The target is a DUF3293 domain-containing protein from Pseudomonadota, and the binder is a nanobody (VHH). Residues are numbered sequentially along each chain.

Target sequence: MASAIDAETLRAYRETHYRVLGDMPMTLRIDQPSAALAALHRALGVGCSAFITAANPFSQRCDDAANARRQLALAQDINALGLHAIEAAGEHPDNGWPAEPSFLVPGLPLAEARALGQTYQQNAVVWSGADAVPRLVLLR

Starting binder sequence: EVQLVESGGGVVQPGGSLRLSCVASRISISGNMMAWYRQTPGNQRDWLATISAGGSTLYADSVKGRFTVSRDNAKNTVYLQMNSLRPEDTALYYCRDYAYGYWGQGTLVTVSS

The two are predicted to dock like this:
């Protein structure tokens, strides 16, 4: 099954550092186990988490005000599911682009993570299950 | 196999109360985040209340002040106390486990005069 997302963009997603801010800071990498994420899951009593954003739909850069409005709406949707959105940012190490505002959402199951990503026109979400290994989940 | 079993649903008049129970088997809920949802025909399940492993609670605006979630880890049970019930509260009520991702089969609440 062919993806609608070009190879350069997919490579960029896999190279990105998915930084989680706040009281338990950590950096997540696609396909790399995270002991810090596993510890966070145990502390919160959850078996999964999603790293998602509403910013820059389909990787099309938007101005900061538009992205802020999208992130606020996403945070409100996350809270409406009874979950907490932890401040985060996607940061590519080499391409010089500004960090992309994001959230880590402990407890967000894969189906809901896919639905939120589709609502906000994202190409992919990053989702971790019981093994605390962040996985790139393509939406297109 | 792991099961979450809801009970306590039934028919009640507007303004009435019901207490729902969700008993887990083959998993311990101690240390797990748990939640209650409800669903009307043709609609998605709506989140109602969450209770953390430590007992902290969060409620959807539609039920805040009327519903109370609680847990009894020794009985492996989560409760939903529903007060001041309205006809729009008529739904199938589910509990959900966030550590393992299980859903119950639901208990029906009907609020009618």
């Amino acid at each position: 099954m062919a993806s609608a997302i070009d190879a350069e963009t997919l490579r960029a997603y896999r190279e990105t550092h998915y930084r989680v801010l706040g009281d338990m800071p950590m950096t997540l990498r696609i396909d790399q186990p995270s002991a810090a994420l596993a510890a966070l899951h145990r502390a919160l009593g959850v078996g999964c988490s999603a790293f998602i954003t509403a910013a820059n739909p389909f990787s099309q850069r938007c101005d900061d005000a538009a992205n802020a409005r999208r992130q606020l709406a996403l945070a409100q949707d996350i809270n409406a599911l009874g979950l907490h959105a932890i401040e985060a940012a996607g940061e590519h190490p080499d391409n010089g682009w500004p960090a992309e505002p994001s959230f880590l959402v402990p407890g967000l199951p894969l189906a809901e993570a896919r639905a939120l990503g589709q609502t906000y026109q994202q190409n992919a979400v990053v989702w971790s299950g019981a093994d605390a290994v962040p996985r790139l989940v393509l939406l297109r | 196999e792991v099961q979450l079993v809801e009970s306590g649903g039934g028919v009640v008049q507007p303004g009435g109360s019901l207490r729902l129970s969700c008993v887990a088997s083959r998993i311990s809920i101690s240390g797990n985040m748990m939640a209650w949802y409800r669903q009307t025909p043709g609609n998605q399940r709506d989140w109602l209340a969450t209770i953390s492993a430590g007992g902290s609670t969060l409620y959807a605006d539609s039920v805040k002040g009327r519903f109370t979630v609680s847990r009894d880890n020794a009985k492996n049970t989560v409760y939903l106390q529903m007060n001041s019930l309205r006809p729009e509260d008529t739904a199938l009520y589910y509990c959900r486990d966030y550590a393992y991702g299980y859903w119950g089969q639901g208990t029906l609440v009907t609020v009618s005069s």

Every structure and every effect described here is computed by structure prediction; none is measured in the laboratory.

The first candidate carries Y98W, and predicted affinity for the target decreases sharply relative to the template, which is the starting design. Y98 sits in CDR3. Its backbone hydrogen-bonds to the backbone of target G47, while its side chain packs against target L83 and G107. With W98 the model no longer places the binder confidently. Tryptophan is also aromatic but bulkier, so a poor fit in this spot is a plausible cause. The template stays as it was.

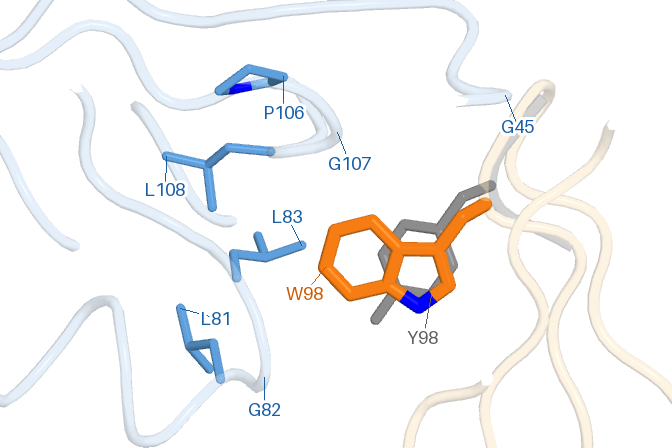
Close-up of Y98W laid onto the earlier design's pose, with the old side chain in gray, the new one in orange and target residues, including G45, L83 and G107, in blue. In every panel, a dashed line is a polar contact in that particular model; only those that persist from model to model count as bonds in the text.

The next candidate combines two CDR3 edits, R96I and Y98L. Scoring the pair suggests much poorer binding to the target. In the template, R96 lies near target P109 and E112 with only light contact, and Y98 makes the G47, L83 and G107 contacts already described. Neither replacement has a reliable placement. The pair removes a positive charge near an acidic residue and an aromatic ring from a packed site, but the two losses cannot be separated here. The template is kept.

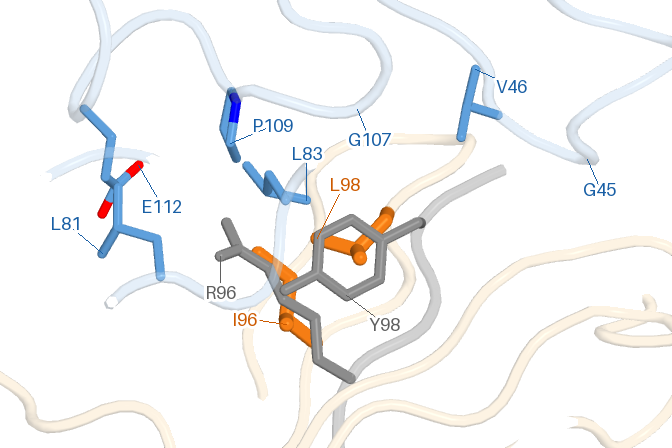
Close-up of R96I and Y98L, with target residues L83, G107, P109 and E112 among those drawn.

When Y98H goes into the binder, predicted affinity for the target falls, though less steeply than with Y98W. Histidine keeps a ring, but a smaller and more polar one than tyrosine's. It probably fills the site beside target L83 and G107 less well, and the predicted pose becomes uncertain. The edit is not carried forward.

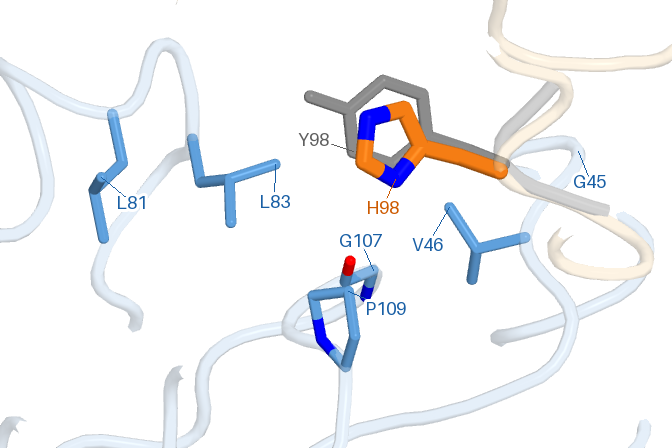
Close-up of Y98H, with target residues V46, L83 and G107 among those drawn.

G31S in CDR1 and A99K in CDR3 are tried together, and the pair appears strongly detrimental to predicted binding. G31 touches target G45 only lightly, and A99 lies close to target G45, V46 and G47. After the edits, neither position can be placed with confidence. Lysine brings a long, charged side chain to a small, largely nonpolar stretch, which may be unwelcome, but the share owed to G31S is unknown. The template is unchanged.

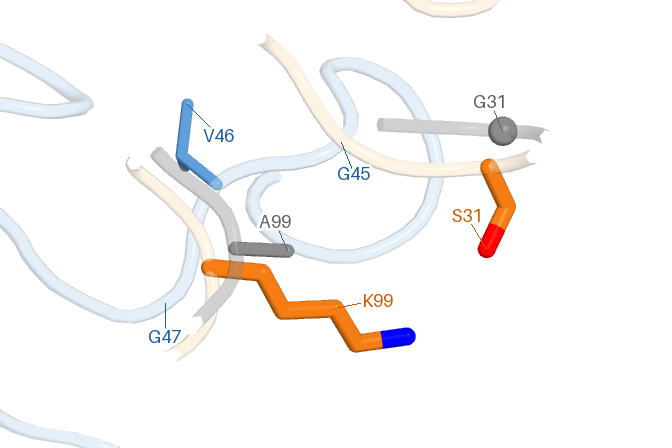
Close-up of G31S and A99K, with target residues G45, V46 and G47 drawn.

M33Y is probably a much worse binder than the template, by prediction. M33, in CDR1, forms a backbone-to-backbone hydrogen bond with target G45 and packs its side chain on target V46. With Y33 no dependable interface is predicted. Tyrosine is bulkier and more rigid than methionine, so it may not settle against V46 in the same way. M33 is retained.

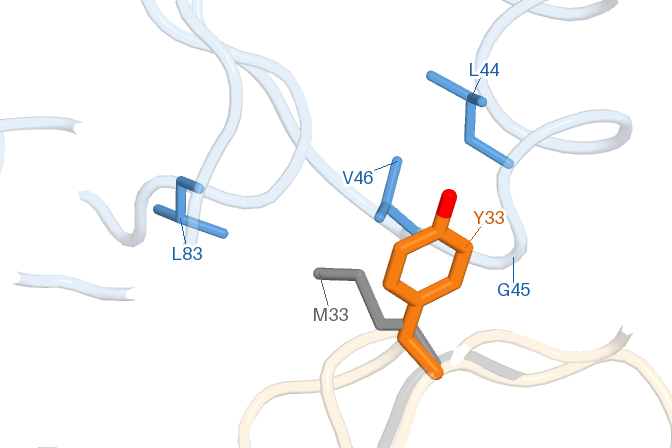
Close-up of M33Y laid onto the earlier design's pose, with target residues L44, G45, V46 and L83 drawn.

For R96S, relative to the template, predicted binding deteriorates badly. This candidate changes R96 alone. The arginine's contacts with target P109 and E112 are slight, yet replacing it leaves the predicted pose unsettled. Serine is short and uncharged, so the likely loss is a favorable charge attraction to E112. The arginine stays in the template.

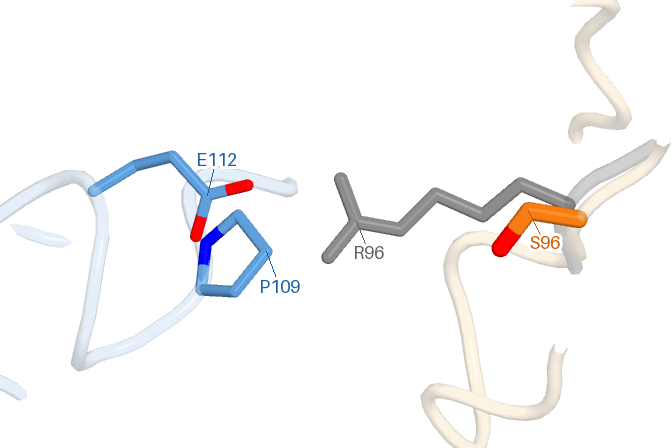
Close-up of R96S laid onto the earlier design's pose, with target residues P109 and E112 drawn.

Affinity of the binder for the target following M33V, with the template as reference, is predicted to decrease greatly. Valine is nonpolar like methionine but shorter, so it probably reaches target V46 less fully. The predicted placement is again unreliable. Together with M33Y, this suggests that position 33 is sensitive to side-chain size and shape in both directions. The template still has M33.

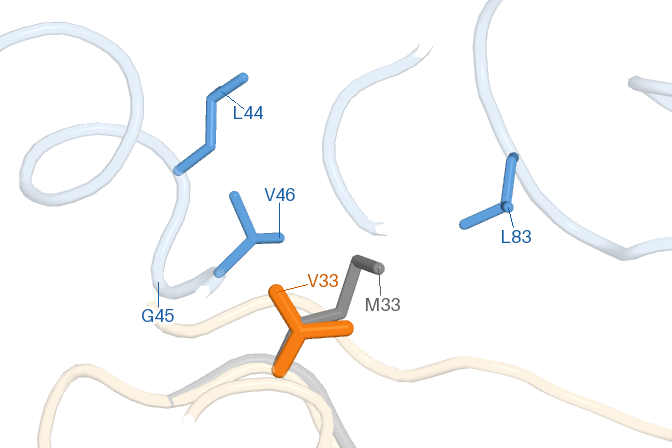
Close-up of M33V laid onto the earlier design's pose, with target residues L44, G45, V46 and L83 drawn.

Scoring Y98N suggests far poorer binding to the target. Asparagine is small and polar and has no aromatic ring to lay against target L83 and G107. That loss of nonpolar surface is a reasonable explanation for the uncertain pose. Y98 remains in the template.

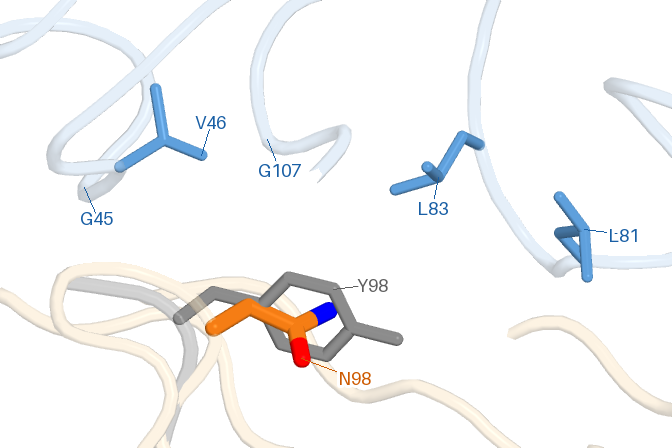
Close-up of Y98N laid onto the earlier design's pose, with target residues L81, L83 and G107 among those drawn.

When Y98D is put into the binder, predicted affinity for the target falls steeply. Aspartate adds a negative charge where tyrosine had packed on L83 and G107. Burying a charge beside a leucine is generally costly, and the model gives no trustworthy placement for D98. The edit is dropped.

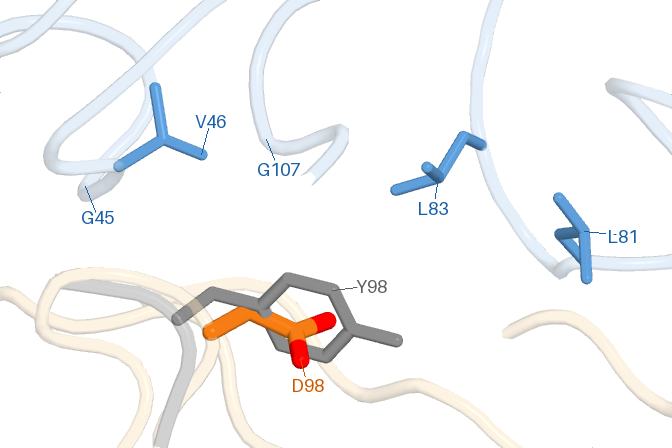
Close-up of Y98D laid onto the earlier design's pose, with target residues V46, L83 and G107 among those drawn.

Y98Q appears highly detrimental to predicted binding. Glutamine is longer than asparagine but equally uncharged and polar, and it too lacks a ring. Extra length alone therefore does not seem to replace tyrosine's packing on target L83 and G107, and confidence in the pose is lost. The template does not change.

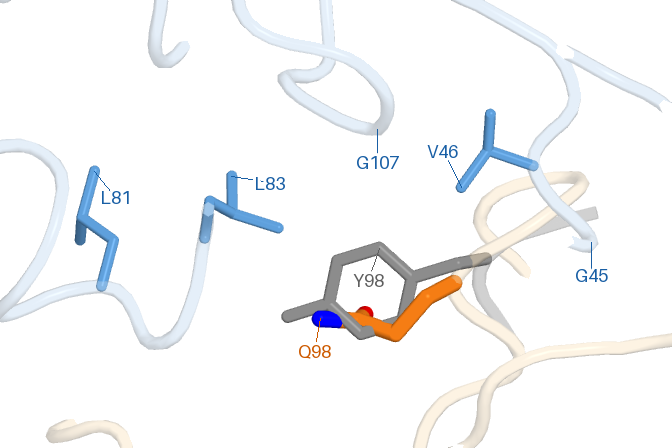
Close-up of Y98Q laid onto the earlier design's pose, with target residues G45, L83 and G107 among those drawn.

Y98I is also probably a much worse binder, again by prediction. Isoleucine is nonpolar, so greasiness by itself does not appear sufficient at this position. It offers a branched aliphatic side chain in place of a broad, flat ring, and the interface is no longer predicted with confidence. Y98 is kept.

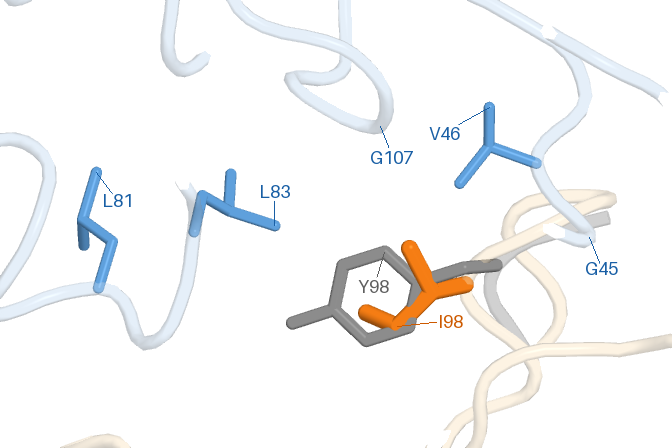
Close-up of Y98I laid onto the earlier design's pose, with target residues L81, L83 and G107 among those drawn.

For N32Y, relative to the template, predicted binding deteriorates, by a plain rather than a large margin. N32 is in CDR1 and only grazes target G45. Tyrosine is much larger, and its bulk may disturb the close approach to this glycine, although the uncertain pose cannot confirm that. N32 is retained.

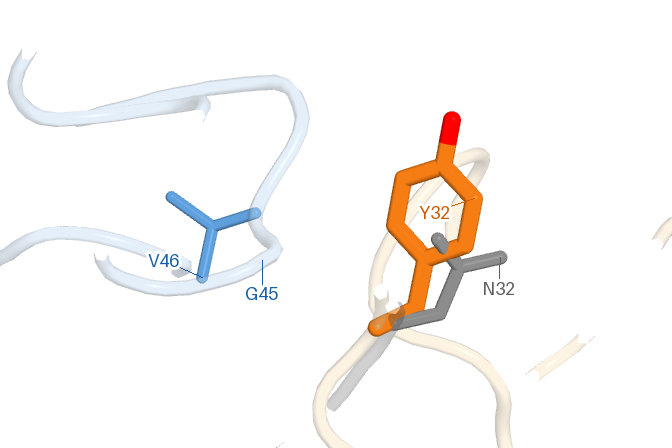
Close-up of N32Y, with target residues G45 and V46 drawn.

The next candidate pairs two CDR2 edits, T50S and A53P. Affinity of the binder for the target following these edits, with the template as reference, is predicted to increase. Position 50 lies lightly against target G82 both before and after. A53 has no lasting contact with the target, whereas P53 packs on target L44 and G45. The new nonpolar contact is a likely contributor, but the pair was not split, so neither edit can claim the gain. Both enter the template.

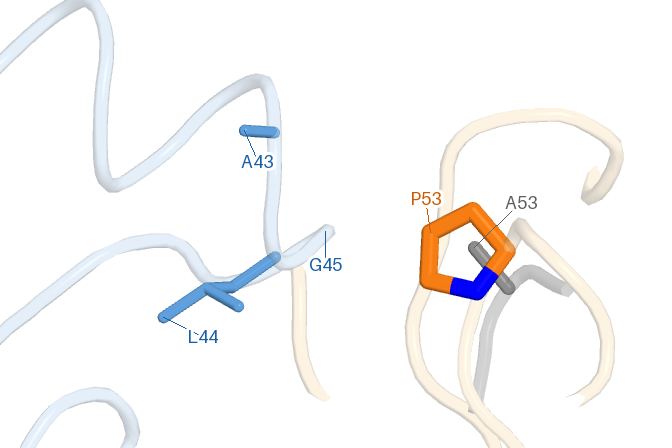
Close-up of A53P, with target residues A43, L44 and G45 drawn.

R96S returns, now joined by Y98S on the updated template. Scoring the pair suggests far poorer binding to the target. It removes the arginine's charge near P109 and the tyrosine's ring from L83 and G107, leaving two small polar side chains and no confident placement. The improved CDR2 does not rescue the loss. The template keeps R96 and Y98.

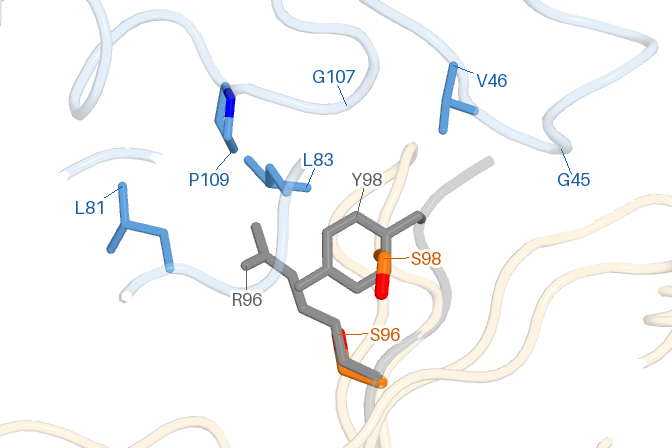
Close-up of R96S and Y98S laid onto the earlier design's pose, with target residues L83, G107 and P109 among those drawn.

When L58N is put into the binder, predicted affinity for the target rises. L58, in CDR2, rests loosely near target G82 and H84; N58 stays near G82 but no longer has the H84 contact. The contacts therefore do not explain the gain. One possibility is that a polar side chain suits this lightly packed site better than an exposed leucine. L58N joins the template.

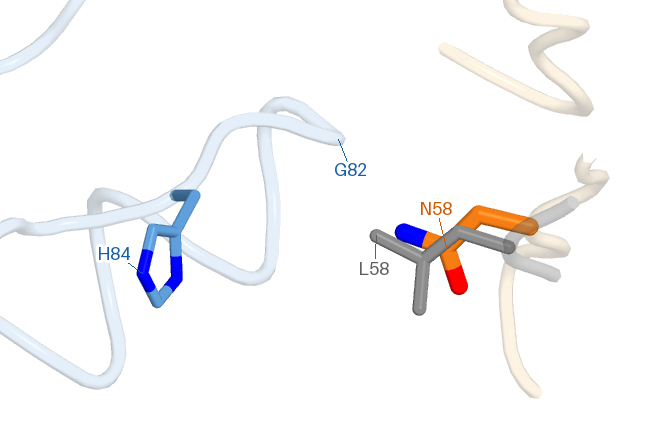
Close-up of L58N, with target residues G82 and H84 drawn.

P53Y and R96I are tested together, and the pair appears strongly detrimental to predicted binding. P53 had been packing on target L44 and G45, and R96 had been near P109 and E112. Both positions lose a confident placement. Loss of the arginine's charge is a plausible cause, since R96S alone also fares badly, but the effect of P53Y cannot be judged separately. The template retains P53 and R96.

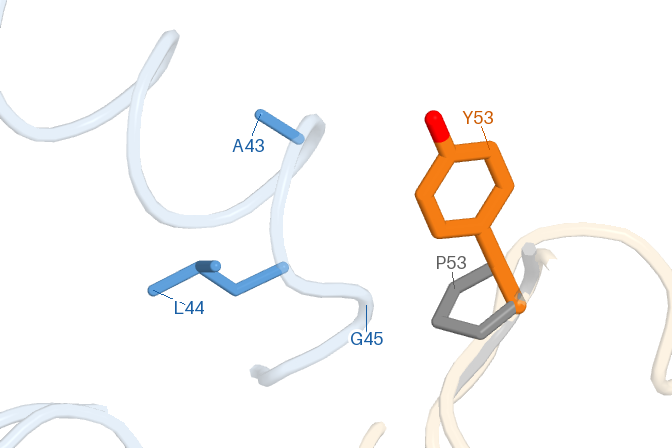
Close-up of P53Y laid onto the earlier design's pose, with target residues A43, L44 and G45 drawn.

G101D is probably a better binder than the template, by prediction. G101, in CDR3, has no steady contact with the target, and D101 comes only lightly against target P109. So slight a contact does not account for the improvement, and its cause remains open. The edit is carried forward.

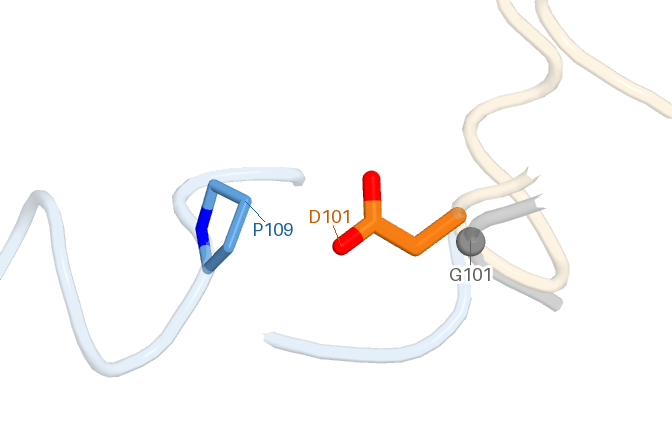
Close-up of G101D, with target residue P109 drawn.

For S50A combined with Y98I, relative to the template, predicted binding deteriorates greatly. S50 touches target G82 only lightly, while Y98 now packs on V46 as well as L83 and G107 and keeps its backbone hydrogen bond to G47. The pose is lost with both edits in place. Y98I alone gave a similar result on an earlier template, so losing the ring is a likely cause; S50A's part is unresolved. The template stands.

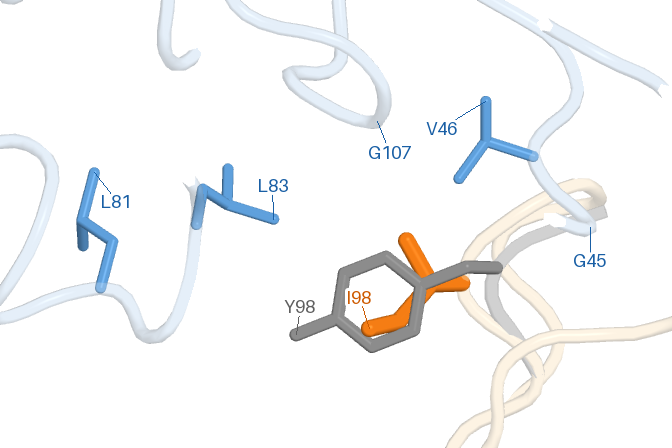
Close-up of Y98I laid onto the earlier design's pose, with target residues V46, L83 and G107 among those drawn.

The overall best design is therefore the template carrying T50S, A53P, L58N and G101D, with predicted binding far better than that of the starting design.

Final binder sequence: EVQLVESGGGVVQPGGSLRLSCVASRISISGNMMAWYRQTPGNQRDWLASISPGGSTNYADSVKGRFTVSRDNAKNTVYLQMNSLRPEDTALYYCRDYAYDYWGQGTLVTVSS

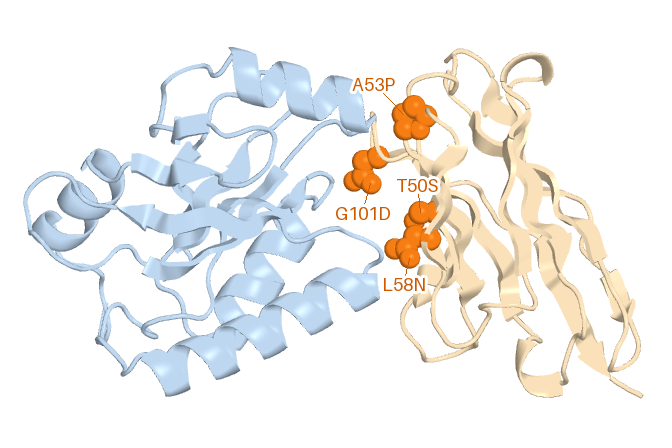
The whole final complex, with the target in pale blue, the binder in pale orange and the side chains that differ from the start shown as orange spheres.

The predictions favor a binder that keeps Y98 against target V46, L83 and G107. Every replacement tried there, whether larger, smaller, polar, charged or aliphatic, scores worse, with histidine the least damaging of those tried alone. At position 33 they favor methionine, which packs on V46 while its backbone bonds to G45; both tyrosine and valine lose out. At position 96 they favor a positively charged side chain, and in the final model R96 forms a salt bridge with target E112. W47, never varied, packs on L81 and G82.

Around the edge, a compact nonpolar residue at position 53 appears to suit L44 and G45, though proline was tested only alongside T50S. Asparagine at 58 and aspartate at 101 are also favored, for reasons the contacts leave unclear. The changes to avoid are loss of the ring at 98, loss of the charge at 96 and added bulk at 32. Lysine at 99 also looks risky, with the doubt that it was tried only together with G31S.